# Side-chain edits at the interface of a minibinder and a RimI-like acetylase

The surface covered by the binder was a helical face of the ribosomal protein S18 acetylase RimI-like enzyme from Burkholderiaceae, together with an adjoining recess bordered by strands and loops. It mixed aromatic and aliphatic side chains with charged ones. The 67-residue minibinder laid its β-sheet across the helical face and extended its C-terminal tail into the recess.

Target sequence: MTVEIREATYSDAETIARIHVLSWQAAYRGIMPEAFLERLFVEARLGMWQKSFQSGKLKVLLAYSDEAVVGWIAFGACRDADKDETWAEVEALYILPEFWRRGIGERLSESACSLLRSAGFSFVALWVLSENHRARGFYHRIGFDHDDSSKCITVGGTPLTEIRYRCSLMN

Starting binder sequence: KILSIQIFTQNDKTSIWVEYEDENGKKRIALFFKDSSGEWRVVKGFIDDKGNEWFYDENGDYLPFQQ

A model of the two together, with the target as the first chain:
Amino acid sequence: MTVEIREATYSDAETIARIHVLSWQAAYRGIMPEAFLERLFVEARLGMWQKSFQSGKLKVLLAYSDEAVVGWIAFGACRDADKDETWAEVEALYILPEFWRRGIGERLSESACSLLRSAGFSFVALWVLSENHRARGFYHRIGFDHDDSSKCITVGGTPLTEIRYRCSLMN
Amino acid sequence: KILSIQIFTQNDKTSIWVEYEDENGKKRIALFFKDSSGEWRVVKGFIDDKGNEWFYDENGDYLPFQQ
Repeated sequence: MTVEIREATYSDAETIARIHVLSWQAAYRGIMPEAFLERLFVEARLGMWQKSFQSGKLKVLLAYSDEAVVGWIAFGACRDADKDETWAEVEALYILPEFWRRGIGERLSESACSLLRSAGFSFVALWVLSENHRARGFYHRIGFDHDDSSKCITVGGTPLTEIRYRCSLMN
Repeated sequence: KILSIQIFTQNDKTSIWVEYEDENGKKRIALFFKDSSGEWRVVKGFIDDKGNEWFYDENGDYLPFQQ
């Protein structure tokens, strides 16, 4: 119903990790191997998020619906080798499937971009699986465009292609 | 050669983050954690020249973290 956005802290790491795994299992069905998705460990993701919060390199915003976290966005300085310090990156955006198509992704993205703009970034990039047509459509609708960059990864024995989208924060 | 060990404890869950250097000088990660049954497991990875962290599954395939 009402969605509130709050900045996450280290104490949110387990909630972030649980949503991460659930969202992967839902969003990537039919794209990633089923056996791989079924073997994801929340506890491994928790350790990775704990380290991430300790390092301070990423910021995470949480979306709340009725006091429950229903999604989040993680972002920070761009990691790509061909981008300079004026570039930020959205590293992940996940929303529980029951809450898709309610404008929550747009709210999280707008809030992240506002913070990135205030921090002095001029551009933002992200990577999305080429087969994830729902996410690609979403990013295009909110102003991102494909920059013709791609990379190949192997997940659970399956080769997949990631493509990069970008957007100007400067208008 | 061990470079660092960091221990995280939250909500009765413990993770142990070990960074080490292999025989070729490459920076490696071992993340130890207890699964839901209480058994210790490990996720392995490496740190690239820009400081980015990469992880593998038990078969050596890419284990995406933040995509």

All structures and binding changes described here came from a computational model of the interface, and none was measured. Each round edited the best design so far, called the parent, and was compared with it.

## The sheet and its adjoining loops

The first round introduced W54Y on the binder's fifth strand, where Trp54 had no stable contact with the target. The variant gained predicted affinity. Tyr54 made no stable contact either, although elsewhere binder Gln10 acquired a hydrogen bond to target Gln50 and binder Gln67 lost one to target Tyr94. Any benefit was presumably indirect. The edit was carried forward.

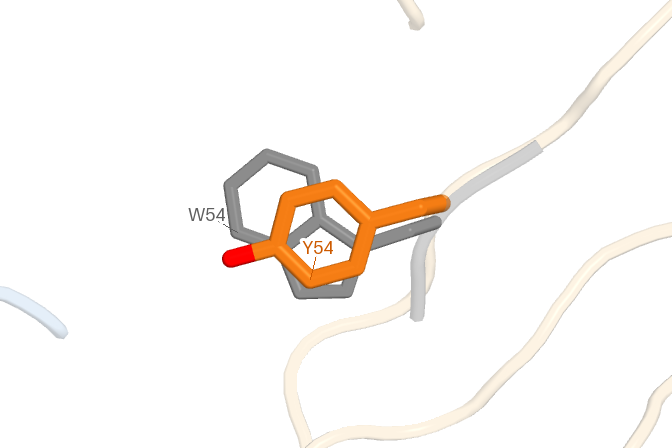
W54Y, with the old side chain in gray and the new in orange; target residues, blue in the close-ups, are too distant to be drawn here. Dashes in these pictures mark polar contacts in a single prediction; the text counts only contacts that most of the models share.

In W17L+K50Y, the binder lost Trp17, which lay against target Lys51, and Lys50, which touched target Ala81 and hydrogen-bonded to the backbone of Arg79 and Asp80. Predicted binding was far worse than the parent's. The model could not place the variant reliably. Leucine offers a lysine chain less surface than tryptophan does, and tyrosine lacks an amine for backbone carbonyls, so either edit could have been responsible.

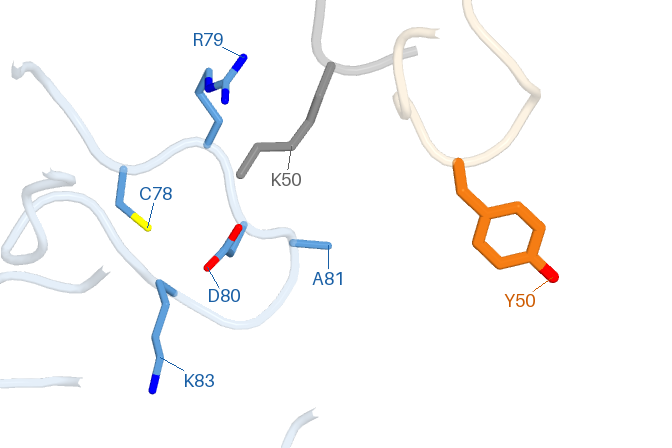
K50Y, laid onto the parent's pose, near target Arg79, Asp80 and Ala81.

Q6Y+Q66D altered both ends of the binder. Gln6 had touched target Lys51 and hydrogen-bonded to Gln54, while Gln66 had hydrogen-bonded to target Arg79 and Glu91. According to the model, the pair likely enhanced binding. Tyr6 rested on Lys51 and Gln54, and Asp66 formed a salt bridge with Arg79, though close to the like charges of target Glu89 and Glu91. Either the broader packing or the ion pair may have helped, and both edits entered the parent.

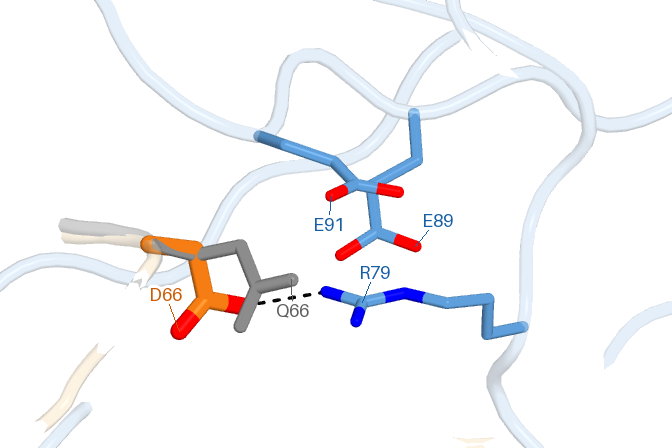
Q66D among target Arg79, Glu89 and Glu91.

Y62W+L63T changed neighbouring tail residues, Tyr62 on target Ile153 and Leu63 on target Phe36. The model returned impaired binding. Trp62 still met Ile153, but Thr63 touched target Trp24 instead of Phe36, and the salt bridges from binder Asp57 and Asp61 to target Arg39 disappeared. A shorter, more polar residue or a bulkier ring may have displaced this loop.

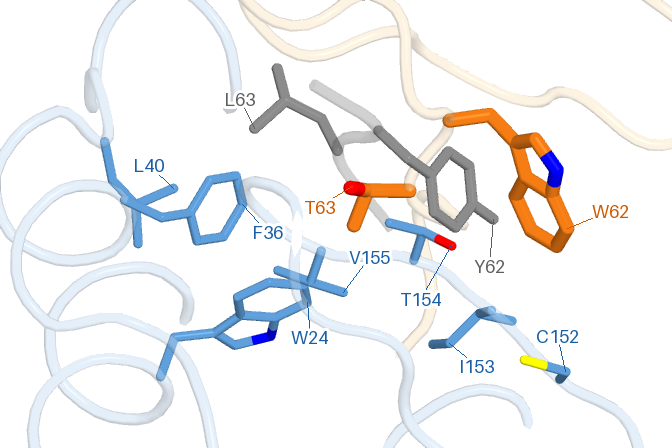
Y62W+L63T near target Trp24, Phe36 and Ile153.

K34Y replaced a third-strand lysine that only grazed target Glu43. The variant looked like a worse binder than the parent in the model. Tyr34 was equally peripheral, and the backbone of binder Ser36 gained a hydrogen bond to Glu43. These contacts did not explain the decline.

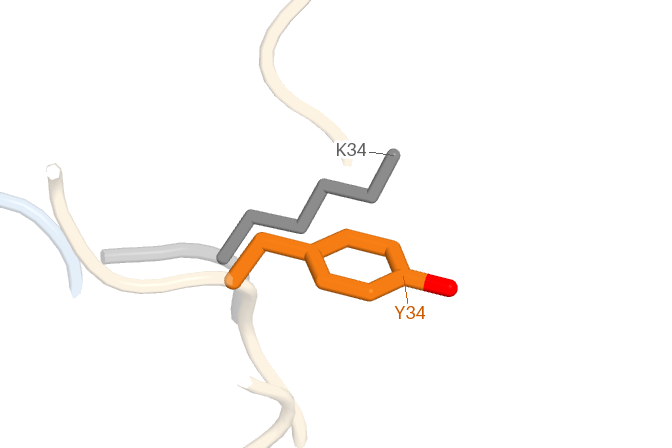
K34Y, with no target residue near enough to be drawn.

## The helical face and its margins

F33E+L63K put charges in place of binder Phe33, which covered target Phe41, Glu43 and Ala44, and Leu63, the partner of target Phe36. With these installed, the design was expected to prove a far inferior binder. No dependable arrangement of the complex emerged. Both charges would have faced aromatic surface, with Glu33 also near the acidic Glu43, so desolvation and repulsion were plausible costs.

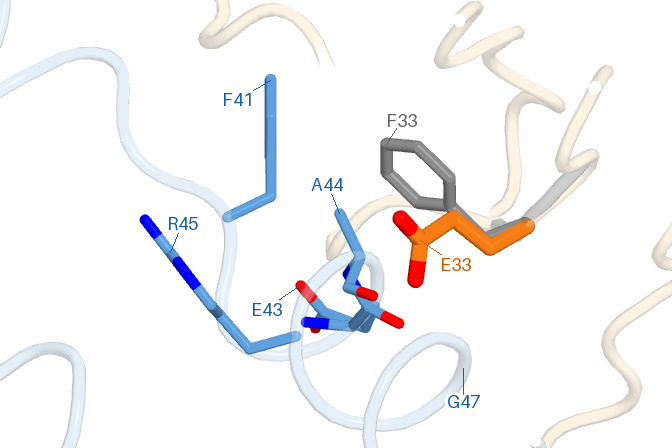
F33E, superimposed on the parent's pose, facing target Phe41, Glu43 and Ala44.

F8N+K34M exchanged binder Phe8, nestled among target Tyr10, Gln50, Lys51 and Gln54, along with Lys34 at the fringe of target Glu43. The variant suffered a large loss of predicted affinity. Its position on the target was left uncertain. A small amide could hardly fill the space of the ring, making F8N the likelier cause, although the other substitution tried at position 34 had also been unfavourable.

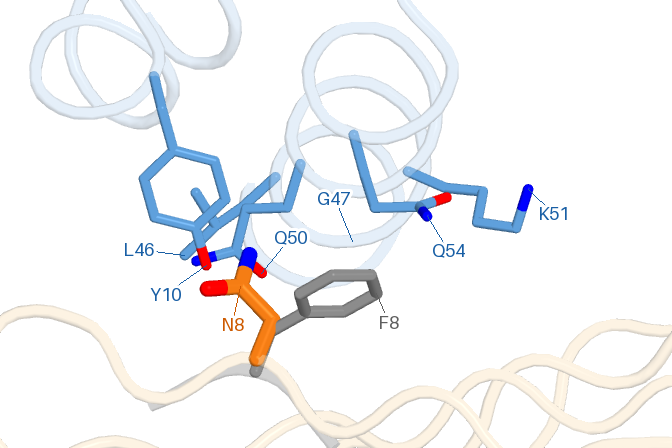
F8N, placed on the parent's pose, among target Tyr10, Gln50, Lys51 and Gln54.

E19D+L31Y shortened binder Glu19, which formed a salt bridge with target Lys51, and enlarged Leu31, which lay over target Ala44 and Gly47. Modelled binding fell far below that of the parent. Both new residues kept those contacts, but binder Trp17 now reached target Gly47 and Met48, while binder Lys13 lost its salt bridge to target Glu14 and Tyr6 left target Gln54. A large ring on this flat stretch of helix, or the shorter acid, may have shifted the sheet.

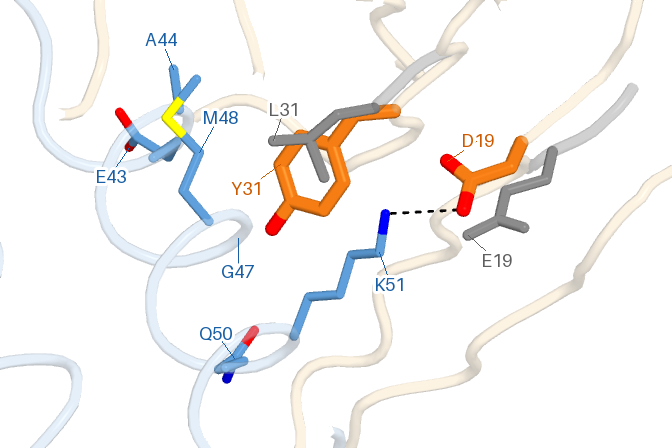
E19D+L31Y opposite target Ala44, Gly47 and Lys51.

Y6H+R41K replaced binder Tyr6, on target Lys51 and Gln54, and binder Arg41, on target Phe41. The model suggested that this likely diminished binding. His6 retained both partners and added a hydrogen bond to Gln54, whereas Lys41 scarcely reached Phe41. Losing a flat guanidinium group against the ring could account for the result, though the histidine could not be excluded.

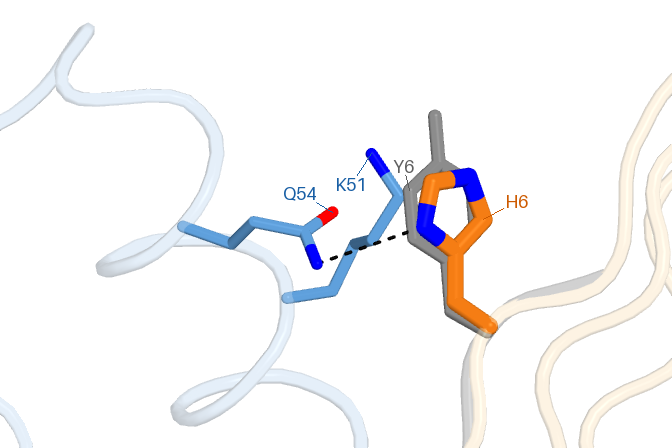
Y6H beside target Lys51 and Gln54.

## The tail in the recess

D66P removed the binder aspartate that paired with target Arg79 beside Glu89 and Glu91. The computed result was improved binding to the target. Pro66 packed against target Trp49, Leu58 and Glu91, and its backbone hydrogen-bonded to target His20. Binder Phe65 gave up its own bond to His20 but gained contact with target Arg45 and Ser52, and the backbone of binder Gln67 also engaged His20. Proline probably combined nonpolar packing and relief from repulsion with a backbone shape suited to the recess. It was carried forward.

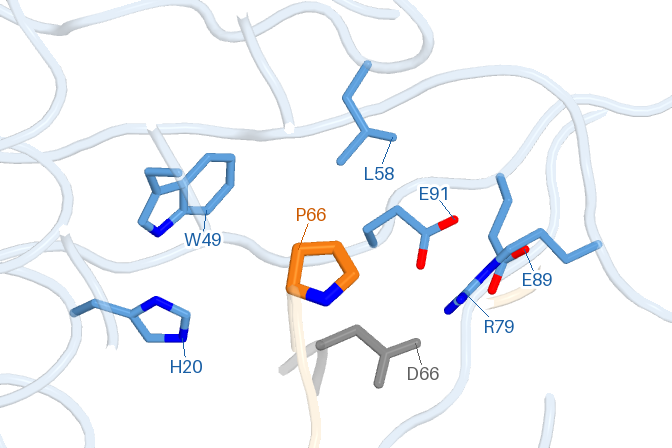
D66P amid target His20, Trp49, Leu58 and Glu91.

F65Y added a hydroxyl to binder Phe65, which was surrounded by target His20, Arg45, Met48, Trp49 and Ser52. In the model, this looked like a poorer binder than the parent. Tyr65 hydrogen-bonded to Ser52 and the Met48 backbone but no longer packed on His20 or Arg45. Accommodating the hydroxyl apparently moved the ring, at a cost the new bonds did not repay.

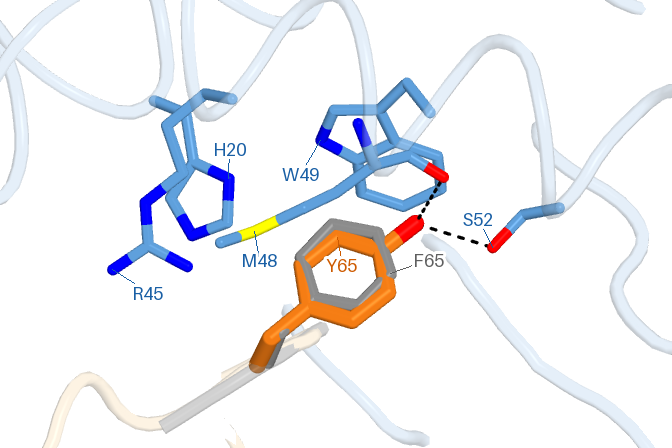
F65Y with target His20, Arg45, Met48, Trp49 and Ser52.

P64L+P66Y replaced both prolines flanking binder Phe65. Pro64 had rested on target Trp24 with a backbone hydrogen bond to Arg45, and Pro66 had engaged target His20, Trp49, Leu58 and Glu91. The resulting design was predicted to be an inferior binder. Leu64 touched target Arg79 instead, and Tyr66 kept the packing and bonded to Arg79, but both earlier backbone bonds vanished. The tail had probably lost its favoured conformation.

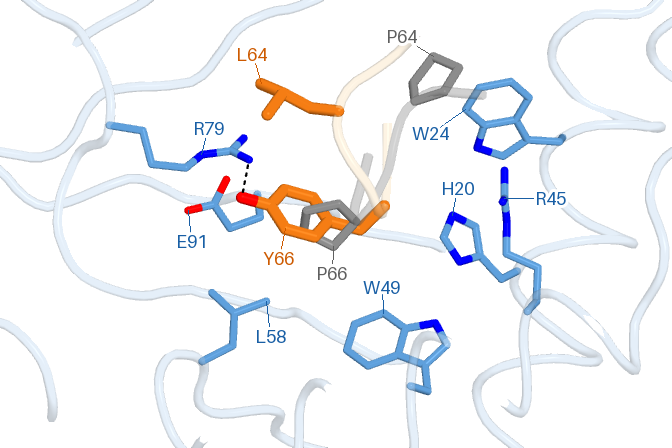
P64L+P66Y near target Trp24, Arg45, Trp49 and Arg79.

## Aromatic positions in the sheet and tail

F33L+F55Y altered binder Phe33, over target Phe41, Glu43 and Ala44, and binder Phe55, against target Met48. Predicted affinity dropped sharply. The model found no convincing placement for the variant. Leucine may have covered too little of the helix, or the new hydroxyl may have suited the methionine poorly; the pairing left this unresolved.

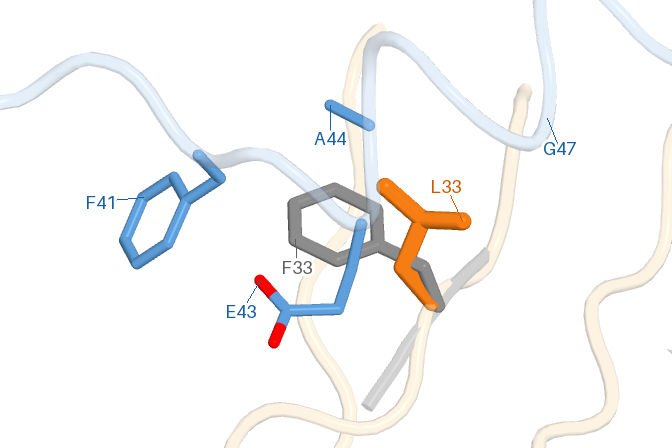
F33L, overlaid on the parent's pose, opposite target Phe41, Glu43 and Ala44.

F65Y+P66T changed the adjacent binder residues that shared target His20 and Trp49. Binding was computed to be far worse than the parent's. Tyr65 retained only target Met48, Thr66 lay against target Glu91 and Ala92 with a hydrogen bond to the Glu91 backbone, and binder Gln67 lost its bond to His20. Since F65Y alone had cost less, threonine probably compounded the damage by letting the tail slip away from Trp49.

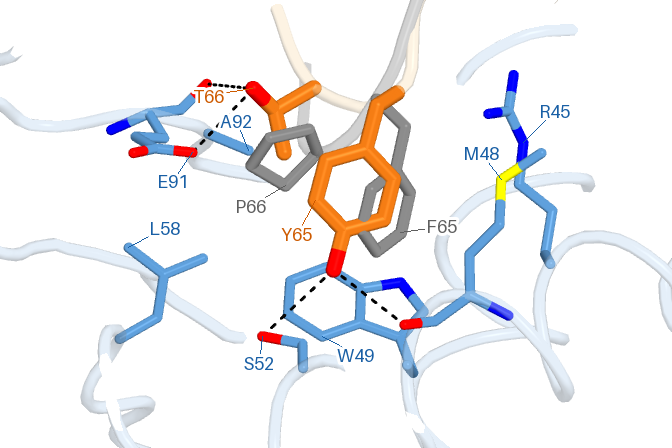
F65Y+P66T near target Met48, Trp49, Glu91 and Ala92.

## The rim and the end of the tail

Y6E+S36P replaced binder Tyr6, on target Lys51 and Gln54, and Ser36, at the edge of target Glu43. By the model's account, the pair likely had no effect on binding. Glu6 made a salt bridge with Lys51 and a hydrogen bond to Gln54, Pro36 touched target Phe41 and Glu43, and binder Asp57 lost its bridge to target Arg39. Gains and losses may have cancelled, and the parent was retained.

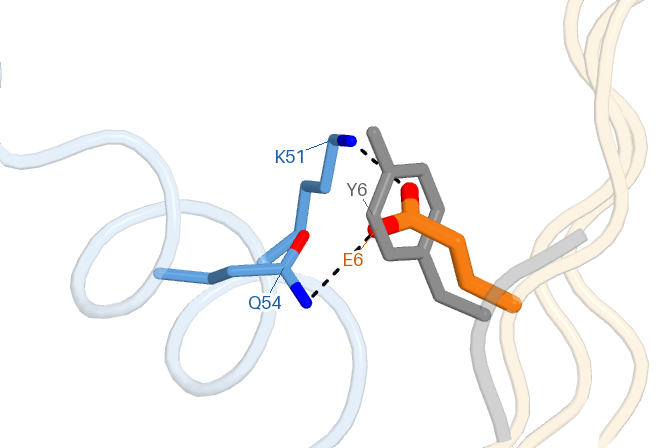
Y6E next to target Lys51 and Gln54.

D35N neutralised binder Asp35, which leaned on target Phe41. The model reported essentially unaltered binding. Asn35 made the same contact, suggesting that the charge mattered little here. The edit was not adopted.

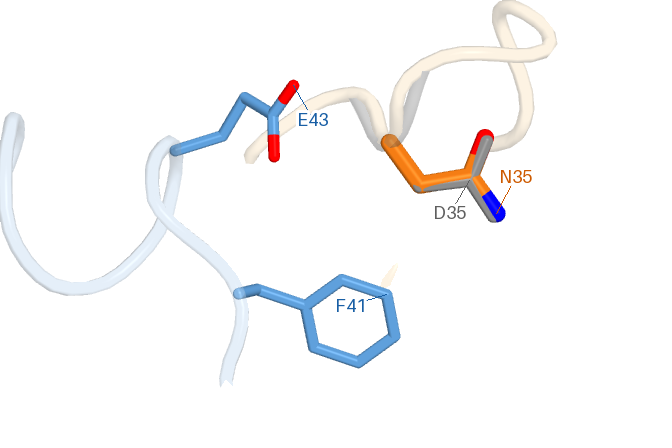
D35N near target Phe41 and Glu43.

Q10Y replaced binder Gln10, which hydrogen-bonded to target Gln50 and the Ser11 backbone. The modelled variant looked neither better nor worse than the parent. Tyr10 of the binder packed on target Glu14, which lost its bond to binder Asn11, while the backbone of binder Thr9 took over the bond to Gln50. This seemed an even trade, and the parent stood.

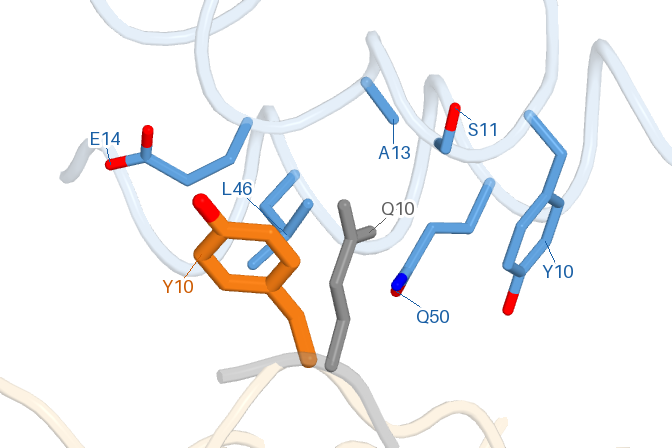
Q10Y near target Ser11, Glu14 and Gln50.

P66F put an aromatic ring in place of binder Pro66, the partner of target His20, Trp49, Leu58 and Glu91. With it installed, the design was expected to be a weaker binder. Phe66 preserved the packing, but the backbone bonds from binder positions 66 and 67 to His20 were lost, as was the contact of binder Phe65 with target Ser52. Hydrophobicity alone apparently could not replace proline's geometry.

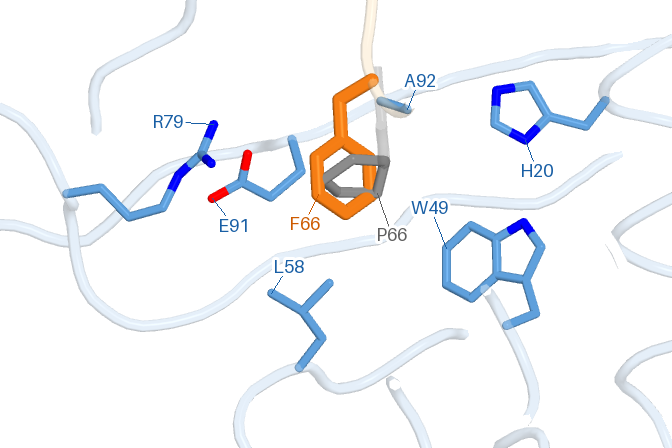
P66F among target His20, Trp49, Leu58 and Glu91.

## The interface as a whole

The best design combined Q6Y+W54Y+Q66P, the proline having arrived by way of aspartate. Its interface was modelled with confidence, and its predicted binding was far better than that of the starting design.

Final binder sequence: KILSIYIFTQNDKTSIWVEYEDENGKKRIALFFKDSSGEWRVVKGFIDDKGNEYFYDENGDYLPFPQ

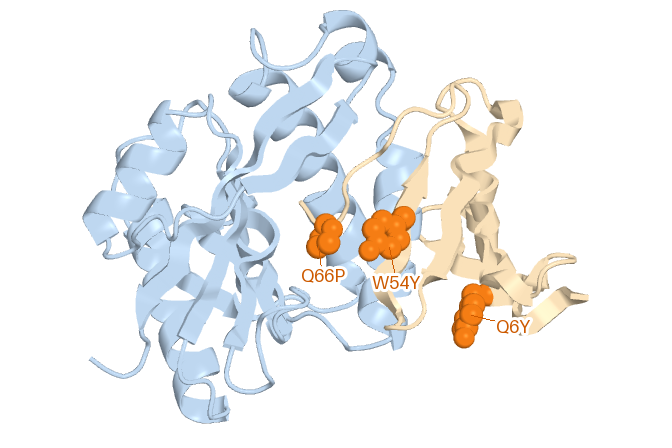
The final complex, with the target in pale blue, the binder in pale orange and the side chains that differ from the start as orange spheres.

The clearest preferences lay in the tail. The predictions favoured binder Phe65 against target Met48 and Trp49, followed by Pro66 on target Trp49 and Leu58, with the tail backbone bonded to target His20. Tyrosine at 65 and aspartate or phenylalanine at 66 were less favourable. Paired edits also argued for keeping binder Pro64 on target Trp24 and a nonpolar Leu63 on target Phe36.

On the helical face, the predictions favoured retaining the rings of binder Phe8, Trp17, Phe33 and Phe55, together with Leu31 over target Ala44 and Gly47, Glu19 opposite target Lys51 and Arg41 on target Phe41. This evidence came from paired edits and did not establish each residue's share. Away from direct contact, tyrosine was preferred to tryptophan at binder position 54, and lysine to tyrosine at 34, while rim positions 10 and 35, and probably 6 and 36, allowed some choice. Overall, the predictions weighed against shrinking the sheet's aromatics, placing charges on nonpolar patches, and trading close packing in the recess for extra hydrogen bonds.